Nanobody mutations against a bacterial toxin 50 domain-containing protein from Gordonia sp.

Target sequence: MSKPRSRLISKPDHEFATVKGFTTAIHFGKQAKHLPGQLNYDATKSTITIGITRLQTLVELKAGTGRWEGRAGNKAVIDFGEVIGKHRDPKTGRSADTDRGTVHYSKTGAHVVPAAPNPRKGVHP

Starting nanobody, numbered sequentially: QVQLVESGGGLVQAGGSLRLSCAASGFTSNDYTTWWYRQAPGKEREWVAAILNDDGRTWYADSVKGRFTISRDNAKNTVYLQMNSLKPEDTAVYYCNVFALSSSNVIARYWGQGTQVTVSA

Structure prediction before any mutation:
């Protein structure tokens, strides 16, 4: 073997797709409020129940779809095509599985908040 | 340290088949996603297919649906791209990459070196 094997080590990069100039890279600190087991997890909020890398993959695949909302134009409601978590109704405190989420974009990254499920088939155990 | 090694590229006539491999090492969990991208000369890199390592769910670009199949072999920590009914427009360097959580709690992409696929008329 004439060539060193060190050339096979993959170097990471942090380049992710962009939507309207916003990175789709998930900001872990913002997302962690919705992830059980994280230090800043807030149990009074909606909860992501899938792995973070899976969530990032779905965001990348669905980027640019869905319905943009908010006065600042920096949120999109997306149908992720699978249950991503539980939406907690702030008035009743009840939670339900959902395949919908609002992607909140900022300069430093995105985070996903589960949204109320589609009445048709929003629940998947 | 993550390592990704593609193999299986080559020269094939239109209508033929190739199977690409992406062998991965250095991961400590199954919470990662493997992607195939390709880049033809003078064109932007385009996404081809993706597979979740945890449950094997797959997605395909419209241009390859029905012709390409992404799959995995967990025992070998290897992802495959079976390419059937190949066309000259499939000619490109094919890259695998992986989304994975880094030690600093940041999701990063890790790229392979690429493997050339050439489809002749």
């Amino acid at each position: 073997m004439s060539k060193p094997r060190s050339r096979l080590i993959s170097k990471p990069d942090h380049e992710f797709a962009t939507v309207k100039g916003f990175t789709t890279a998930i900001h872990f600190g913002k997302q962690a409020k919705h992830l059980p087991g994280q230090l800043n997890y807030d149990a009074t909020k909606s909860t992501i129940t899938i792995g973070i890398t899976r969530l990032q993959t779905l965001v990348e695949l669905k980027a640019g779809t869905g319905r943009w909302e908010g006065r600042a134009g920096n949120k999109a409601v997306i149908d992720f095509g699978e249950v991503i978590g539980k939406h907690r109704d702030p008035k009743t405190g009840r939670s339900a599985d959902t395949d919908r989420g609002t992607v909140h974009y900022s300069k430093t990254g995105a985070h996903v908040v589960p949204a109320a499920p589609n009445p048709r088939k929003g629940v998947h155990p | 340290q993550v390592q990704l090694v593609e193999s299986g590229g080559g020269l094939v006539q239109a209508g033929g088949s190739l199977r690409l491999s992406c062998a991965a090492s250095g991961f400590t969990s199954n919470d990662y996603t493997t992607w195939w991208y390709r880049q033809a000369p003078g064109k932007e890199r385009e996404w081809v297919a993706a597979i979740l390592n945890d449950d094997g769910r797959t997605w395909y670009a419209d241009s390859v649906k029905g012709r390409f199949t992404i799959s995995r072999d967990n025992a070998k920590n290897t992802v495959y791209l079976q390419m059937n009914s190949l066309k000259p427009e499939d000619t490109a360097v094919y890259y695998c990459n992986v989304f994975a959580l880094s030690s600093s709690n940041v999701i990063a992409r890790y790229w392979g070196q690429g493997t050339q696929v050439t489809v002749s008329a």

All structures here are predicted, and effects on binding are computed from their interfaces rather than measured.

1. The first round mutates nanobody Asn105 to Asp and Arg109 to Ser, and is predicted to impair binding relative to the starting template. In CDR3, Arg109 formed a salt bridge with target Glu60 and hydrogen bonds to the backbone of target Asp13 and Glu15. Serine instead contacts target His14 and Phe16 in a shifted pose, while Asp105 loosens from target Phe28.

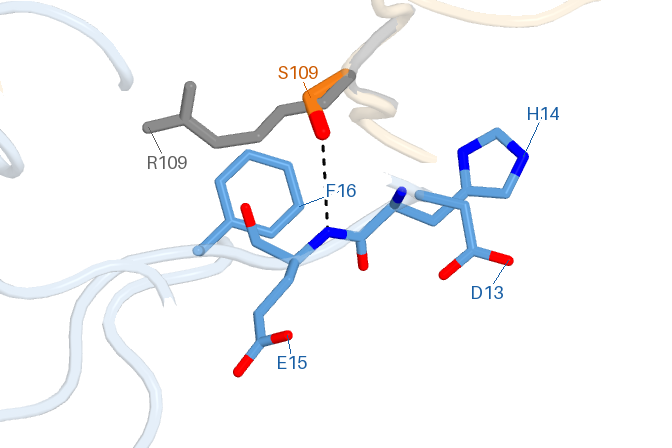
Arg109 to Ser near target Asp13 to Phe16, with the old binder overlaid on the new pose (old side chain gray, new orange, target blue). Dashes in these pictures mark polar contacts in a single prediction; the text counts only contacts that most of the models share.

2. Asp54 to Glu with Ile107 to Glu scores below the template. CDR2 position 54 loses its salt bridge to target Arg54, and CDR3 position 107 leaves target Phe16, Ile52 and Gln56 as the pose moves. A carboxylate probably suits that largely nonpolar patch poorly.

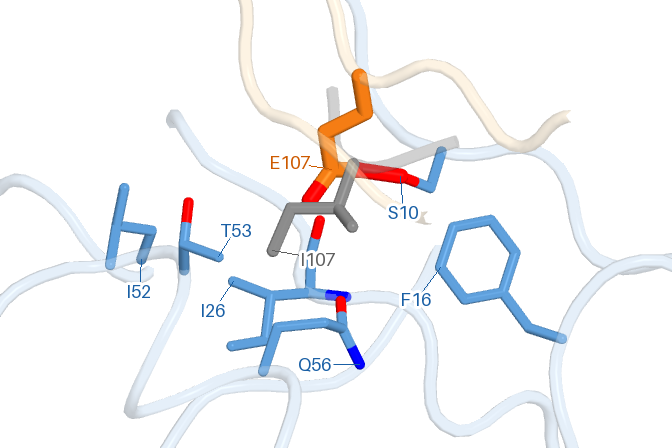
Ile107 to Glu with target Phe16, Ile26, Ile52 and Gln56.

3. Tyr32 to Arg with Leu101 to Pro is predicted to improve binding, and this design becomes the template. Both new residues merely graze target Thr53, and position 101 gives up packing on target Ile52. Nanobody Trp59 and Ile107 gain packing, but Asp31 and Asp54 lose contacts. Proline may stiffen CDR3, though the contacts do not clearly explain the gain.

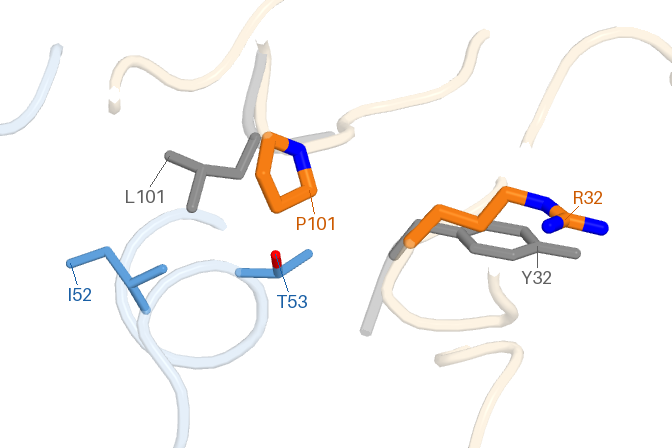
Leu101 to Pro and Tyr32 to Arg beside target Ile52 and Thr53.

4. Ile107 to Glu together with Arg109 to Tyr is expected to reduce affinity sharply. No reliable complex emerges. Isoleucine had packed on target Phe16, Thr53 and Gln56, whereas Arg109 touches the target only lightly in this template. As in round 2, charge at 107 is a plausible liability.

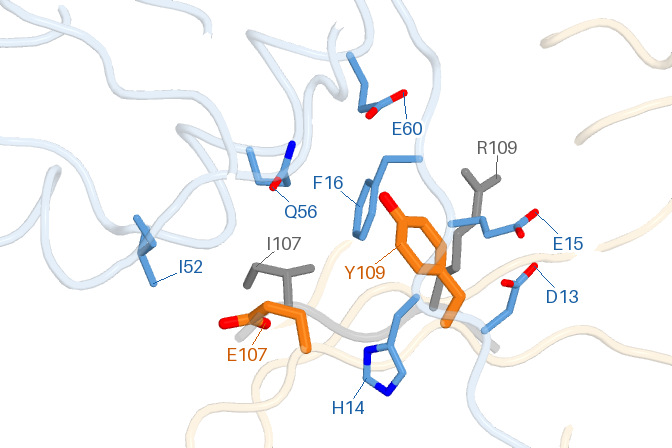
Arg109 to Tyr and Ile107 to Glu overlaid on the earlier pose, near target Phe16, Gln56 and Glu60.

5. Trp35 to Arg with Arg109 to Lys is far inferior by the score. In CDR1, Trp35 covered target Thr57, Glu60 and Leu61; arginine offers only a salt bridge to that glutamate, and the pose shifts. Lys109 engages target Glu15 and Phe16, so losing the broad aromatic surface seems the likelier cause.

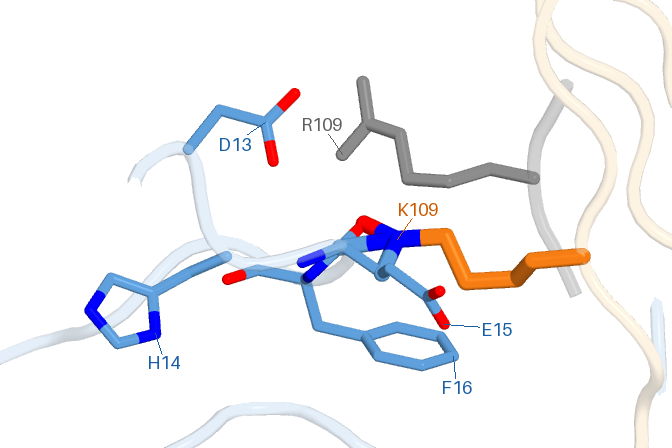
Arg109 to Lys beside target Asp13 to Phe16.

6. Arg32 to Lys with Leu52 to Ile leaves predicted binding about the same, and the template stays. Both mutations conserve chemistry and contacts: position 32 still brushes target Thr53, and CDR2 position 52 still rests against target Arg54.

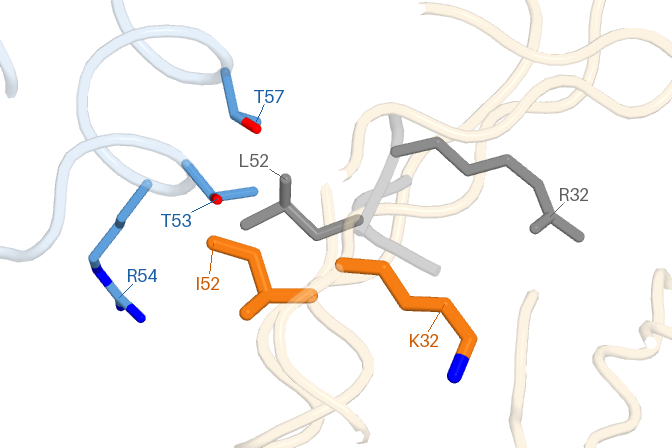
Leu52 to Ile and Arg32 to Lys near target Thr53, Arg54 and Thr57.

7. Phe99 to Ile with Asn105 to Gly is predicted to boost binding, and both mutations are carried forward. At CDR3 position 99, isoleucine keeps target Phe16 and Gln56 but releases Thr57 and Glu60, while Gly105 hardly reaches target Phe28. The pose adjusts and nanobody Arg109 packs on target Phe16. Smaller residues may let the loop settle better.

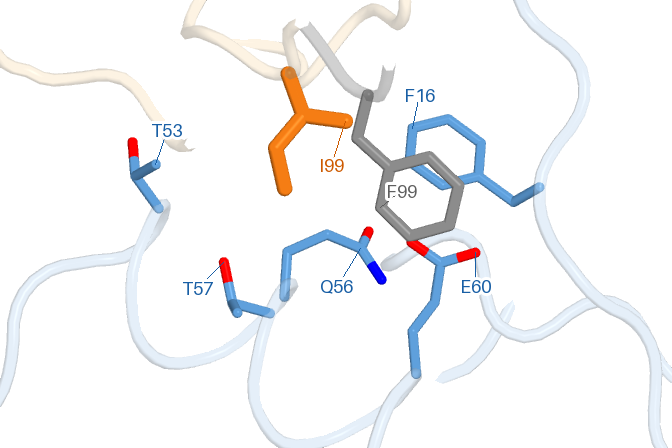
Phe99 to Ile among target Phe16, Gln56, Thr57 and Glu60.

8. Asp31 to Glu with Tyr110 to Gln scores far below the template. The longer acid in CDR1 loses the hydrogen bond to target Thr53, and glutamine in CDR3 does not replace the ring's packing on target Pro12. The pose shifts, and nanobody Ile107 slips off target Phe16. Either mutation could be responsible.

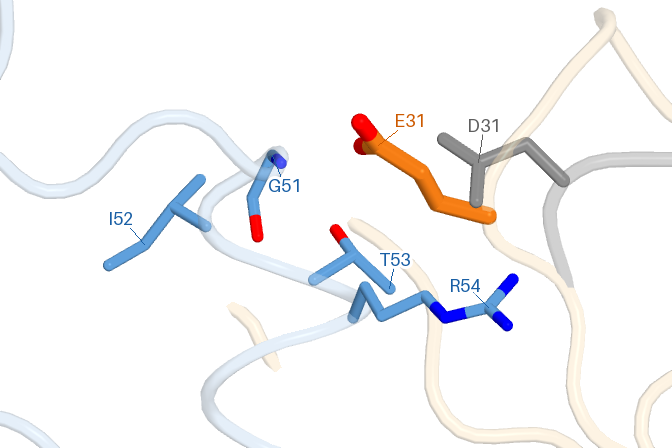
Asp31 to Glu near target Gly51 to Arg54, with the old binder overlaid on the new pose.

9. Leu52 to Asp with Ser102 to Leu is expected to enhance affinity and supplies the next template. Where leucine simply packed on target Arg54, aspartate forms a salt bridge, and nanobody Arg57 and Trp59 also close onto that arginine. Leu102 in CDR3 only skims target His14, so charge pairing is the more plausible source of the gain.

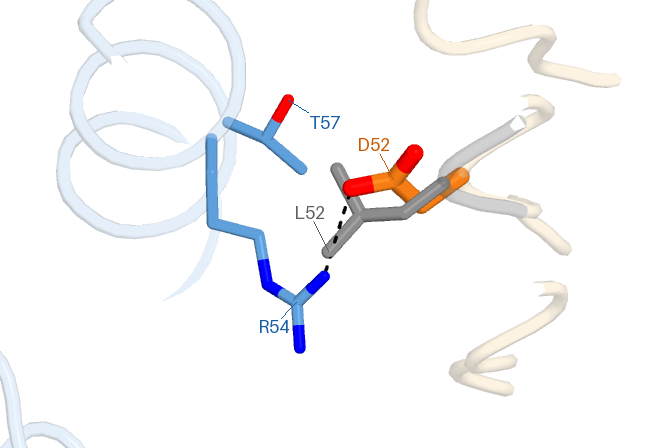
Leu52 to Asp beside target Arg54 and Thr57.

10. Thr33 to Asp with Asp55 to Glu is predicted to impair binding severely. The complex can no longer be placed with confidence. In CDR1, Thr33 both packed against and hydrogen-bonded to target Thr57, a close fit that may not tolerate charge. In CDR2, Asp55 had paired with target Arg54.

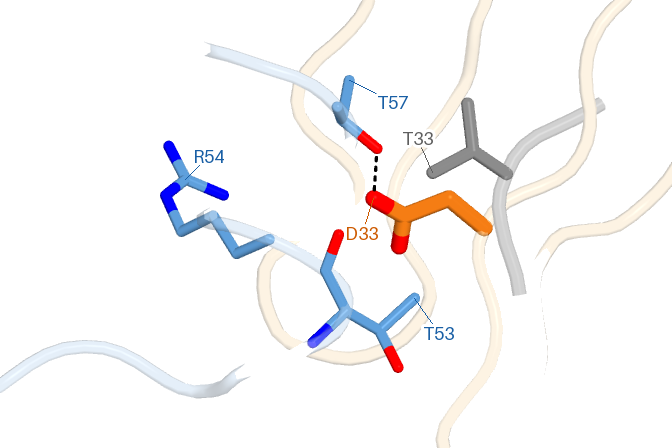
Thr33 to Asp near target Thr53, Arg54 and Thr57.

11. Arg57 to Gly with Ser104 to Arg scores level with the template and is not adopted. Glycine in CDR2 forfeits a salt bridge to target Glu82 but also removes a positive charge beside target Arg54, effects that may cancel. Arg104 in CDR3 makes only glancing contact with target Phe28 and Gln38.

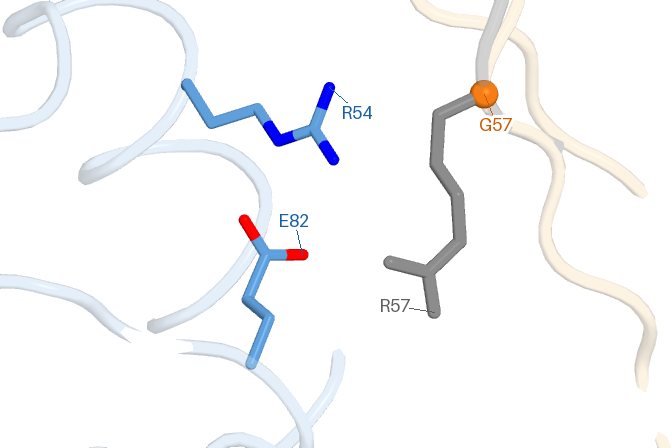
Arg57 to Gly with target Arg54 and Glu82.

12. Trp59 to Val with Ile99 to Asn is expected to reduce affinity greatly, and yields no dependable pose. In CDR2, Trp59 spanned target Arg54, Thr57, Leu58 and Leu61, while Ile99 lay against target Phe16, Thr53, Gln56 and Thr57. Shrinking one and making the other polar probably removes too much hydrophobic packing.

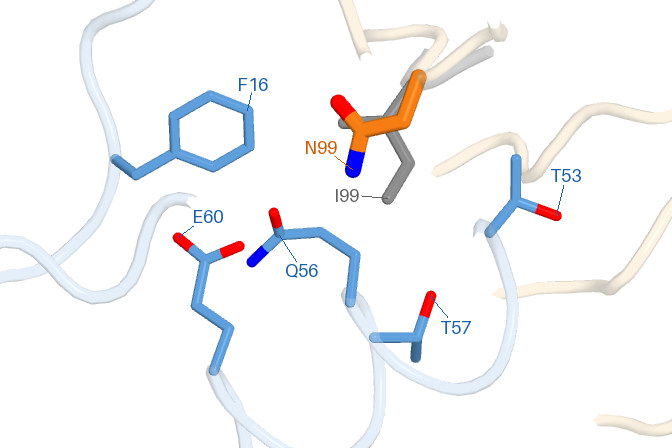
Ile99 to Asn among target Phe16, Thr53, Gln56 and Thr57.

13. Asp55 to Glu with Ile99 to Lys is predicted to diminish binding. Glu55 preserves the bridge to target Arg54. Lys99 pairs with target Glu60, but nanobody Arg109 loses that same partner, and position 99 stops packing on target Thr53, Gln56 and Thr57. The design apparently sacrifices packing just to exchange one ion pair for another.

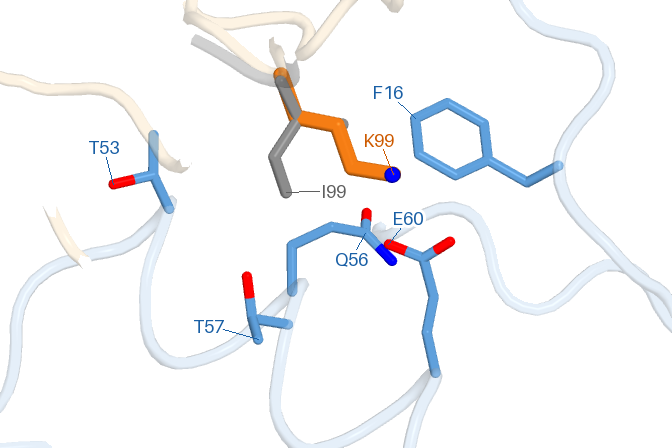
Ile99 to Lys with target Phe16, Gln56, Thr57 and Glu60.

14. Ser104 to Arg with Ile107 to Leu makes little difference to the score, so the template stands. Arg104 adds a hydrogen bond to target Gln38. Leu107 retains target Ile52, Thr53 and Gln56 but loses Phe16, and nanobody Ile99 sheds some packing. Another aliphatic residue thus seems acceptable at 107.

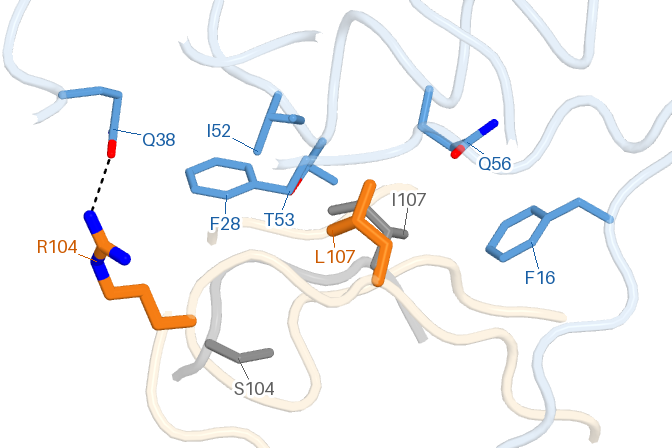
Ile107 to Leu and Ser104 to Arg with target Phe16, Phe28, Gln38 and Ile52.

15. Asp52 to Ala with Pro101 to Asn is inferior by the score. Alanine cannot bridge to target Arg54, although nanobody Asp54 now does. Asn101 gains contacts with target Ile52 and Thr53, yet nanobody Gln3 and Ile99 lose packing. Both mutations replace residues from earlier gains, and their effects cannot be separated.

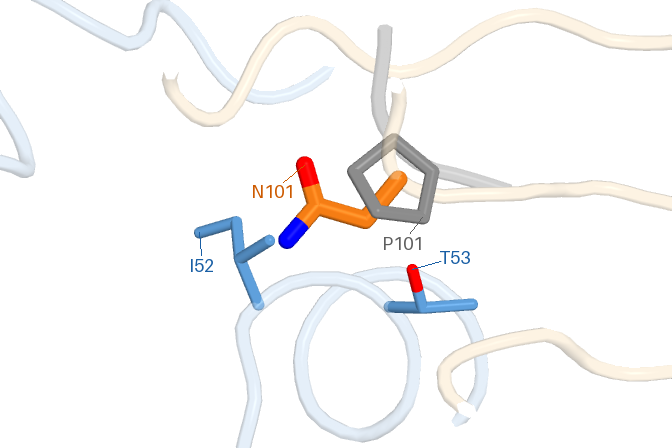
Pro101 to Asn near target Ile52 and Thr53, with the old binder overlaid on the new pose.

16. Asp52 to Trp with Trp59 to Lys is predicted to diminish binding strongly. The new tryptophan covers target Arg54, Thr57, Leu58 and Leu61, just as Trp59 did, while Lys59 reaches only the last of these. Relocating the ring evidently does not compensate, perhaps because it costs the salt bridge at 52.

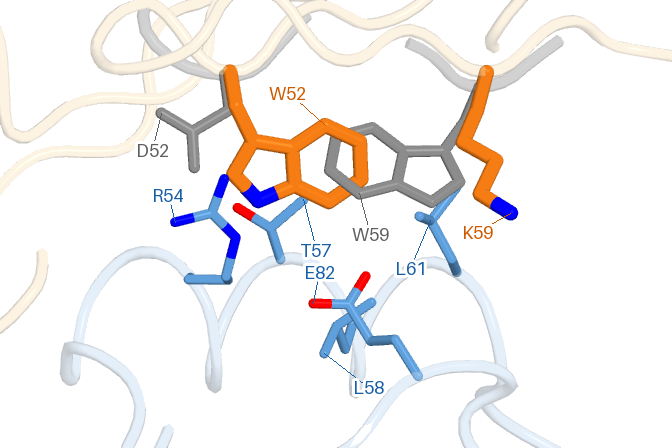
Trp59 to Lys and Asp52 to Trp along target Arg54, Thr57, Leu58 and Leu61.

17. Asp55 to Gly with Tyr110 to His scores far below the template. Glycine abandons the bridge to target Arg54, and histidine does not hold target Ser10 and Pro12 as tyrosine did. The pose shifts and the nanobody's first three residues lose contacts with target Leu8 to Ser10, suggesting that Tyr110 helps secure this edge.

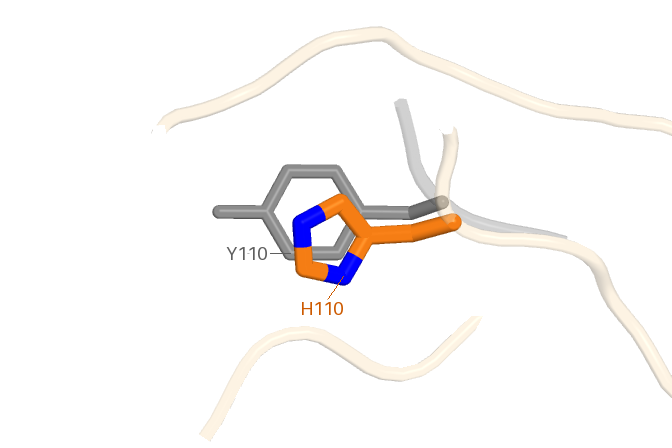
Tyr110 to His, with the old binder overlaid on the new pose and no target residue near enough to draw.

18. Asp31 to Tyr with Ser104 to Tyr is expected to reduce affinity substantially. Tyr104 packs on target Phe28 and hydrogen-bonds to target Gln38, but Tyr31 loses the bond to target Thr53. Nanobody Thr33 and Trp35 also lose interactions with target Thr57, so the peripheral gain appears to be outweighed by disruption of CDR1.

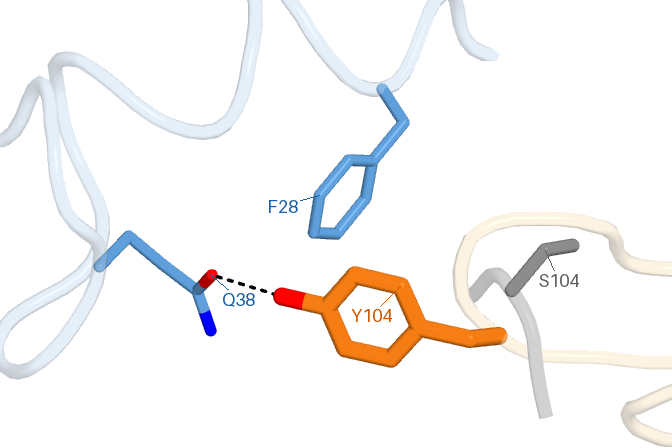
Ser104 to Tyr beside target Phe28 and Gln38.

The best design overall comes from round 9 and scores far above the start, with a confidently predicted interface. It carries Tyr32 to Arg, Leu52 to Asp, Phe99 to Ile, Leu101 to Pro, Ser102 to Leu and Asn105 to Gly.

Final sequence: QVQLVESGGGLVQAGGSLRLSCAASGFTSNDRTTWWYRQAPGKEREWVAAIDNDDGRTWYADSVKGRFTISRDNAKNTVYLQMNSLKPEDTAVYYCNVIAPLSSGVIARYWGQGTQVTVSA

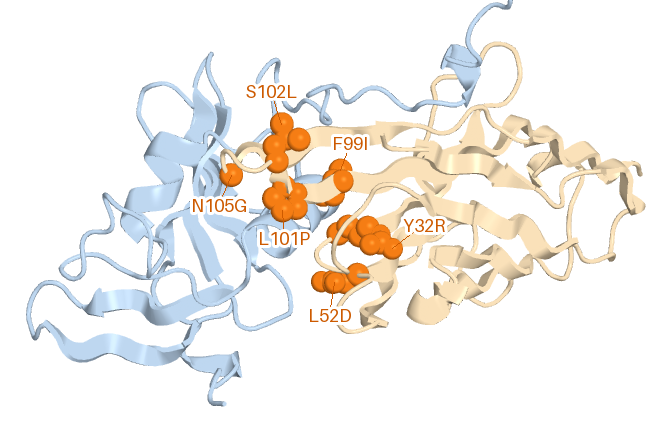
The final complex, with the target pale blue, the nanobody pale orange and side chains that differ from the start as orange spheres.

Since mutations came in pairs, preferences at single positions remain inferences. The predictions favor tryptophans at nanobody positions 35 and 59 over the target helix bearing Thr57 and Leu61, and aliphatic residues at 99 and 107 between that helix and target Phe16. Aspartates at 52 and 55 suit target Arg54, while Asp31 and Thr33 provide short hydrogen-bonding partners for target Thr53 and Thr57. Nanobody Arg109 links the target's loop backbone to its Glu60, and Tyr110 and the framework hold the stretch from target Arg7 to Pro12.

The predictions disfavor charged or polar replacements at 35, 59, 99 and 107, larger residues at 31, and loss of Tyr110. Extra salt bridges or peripheral contacts do not appear to repay lost central packing.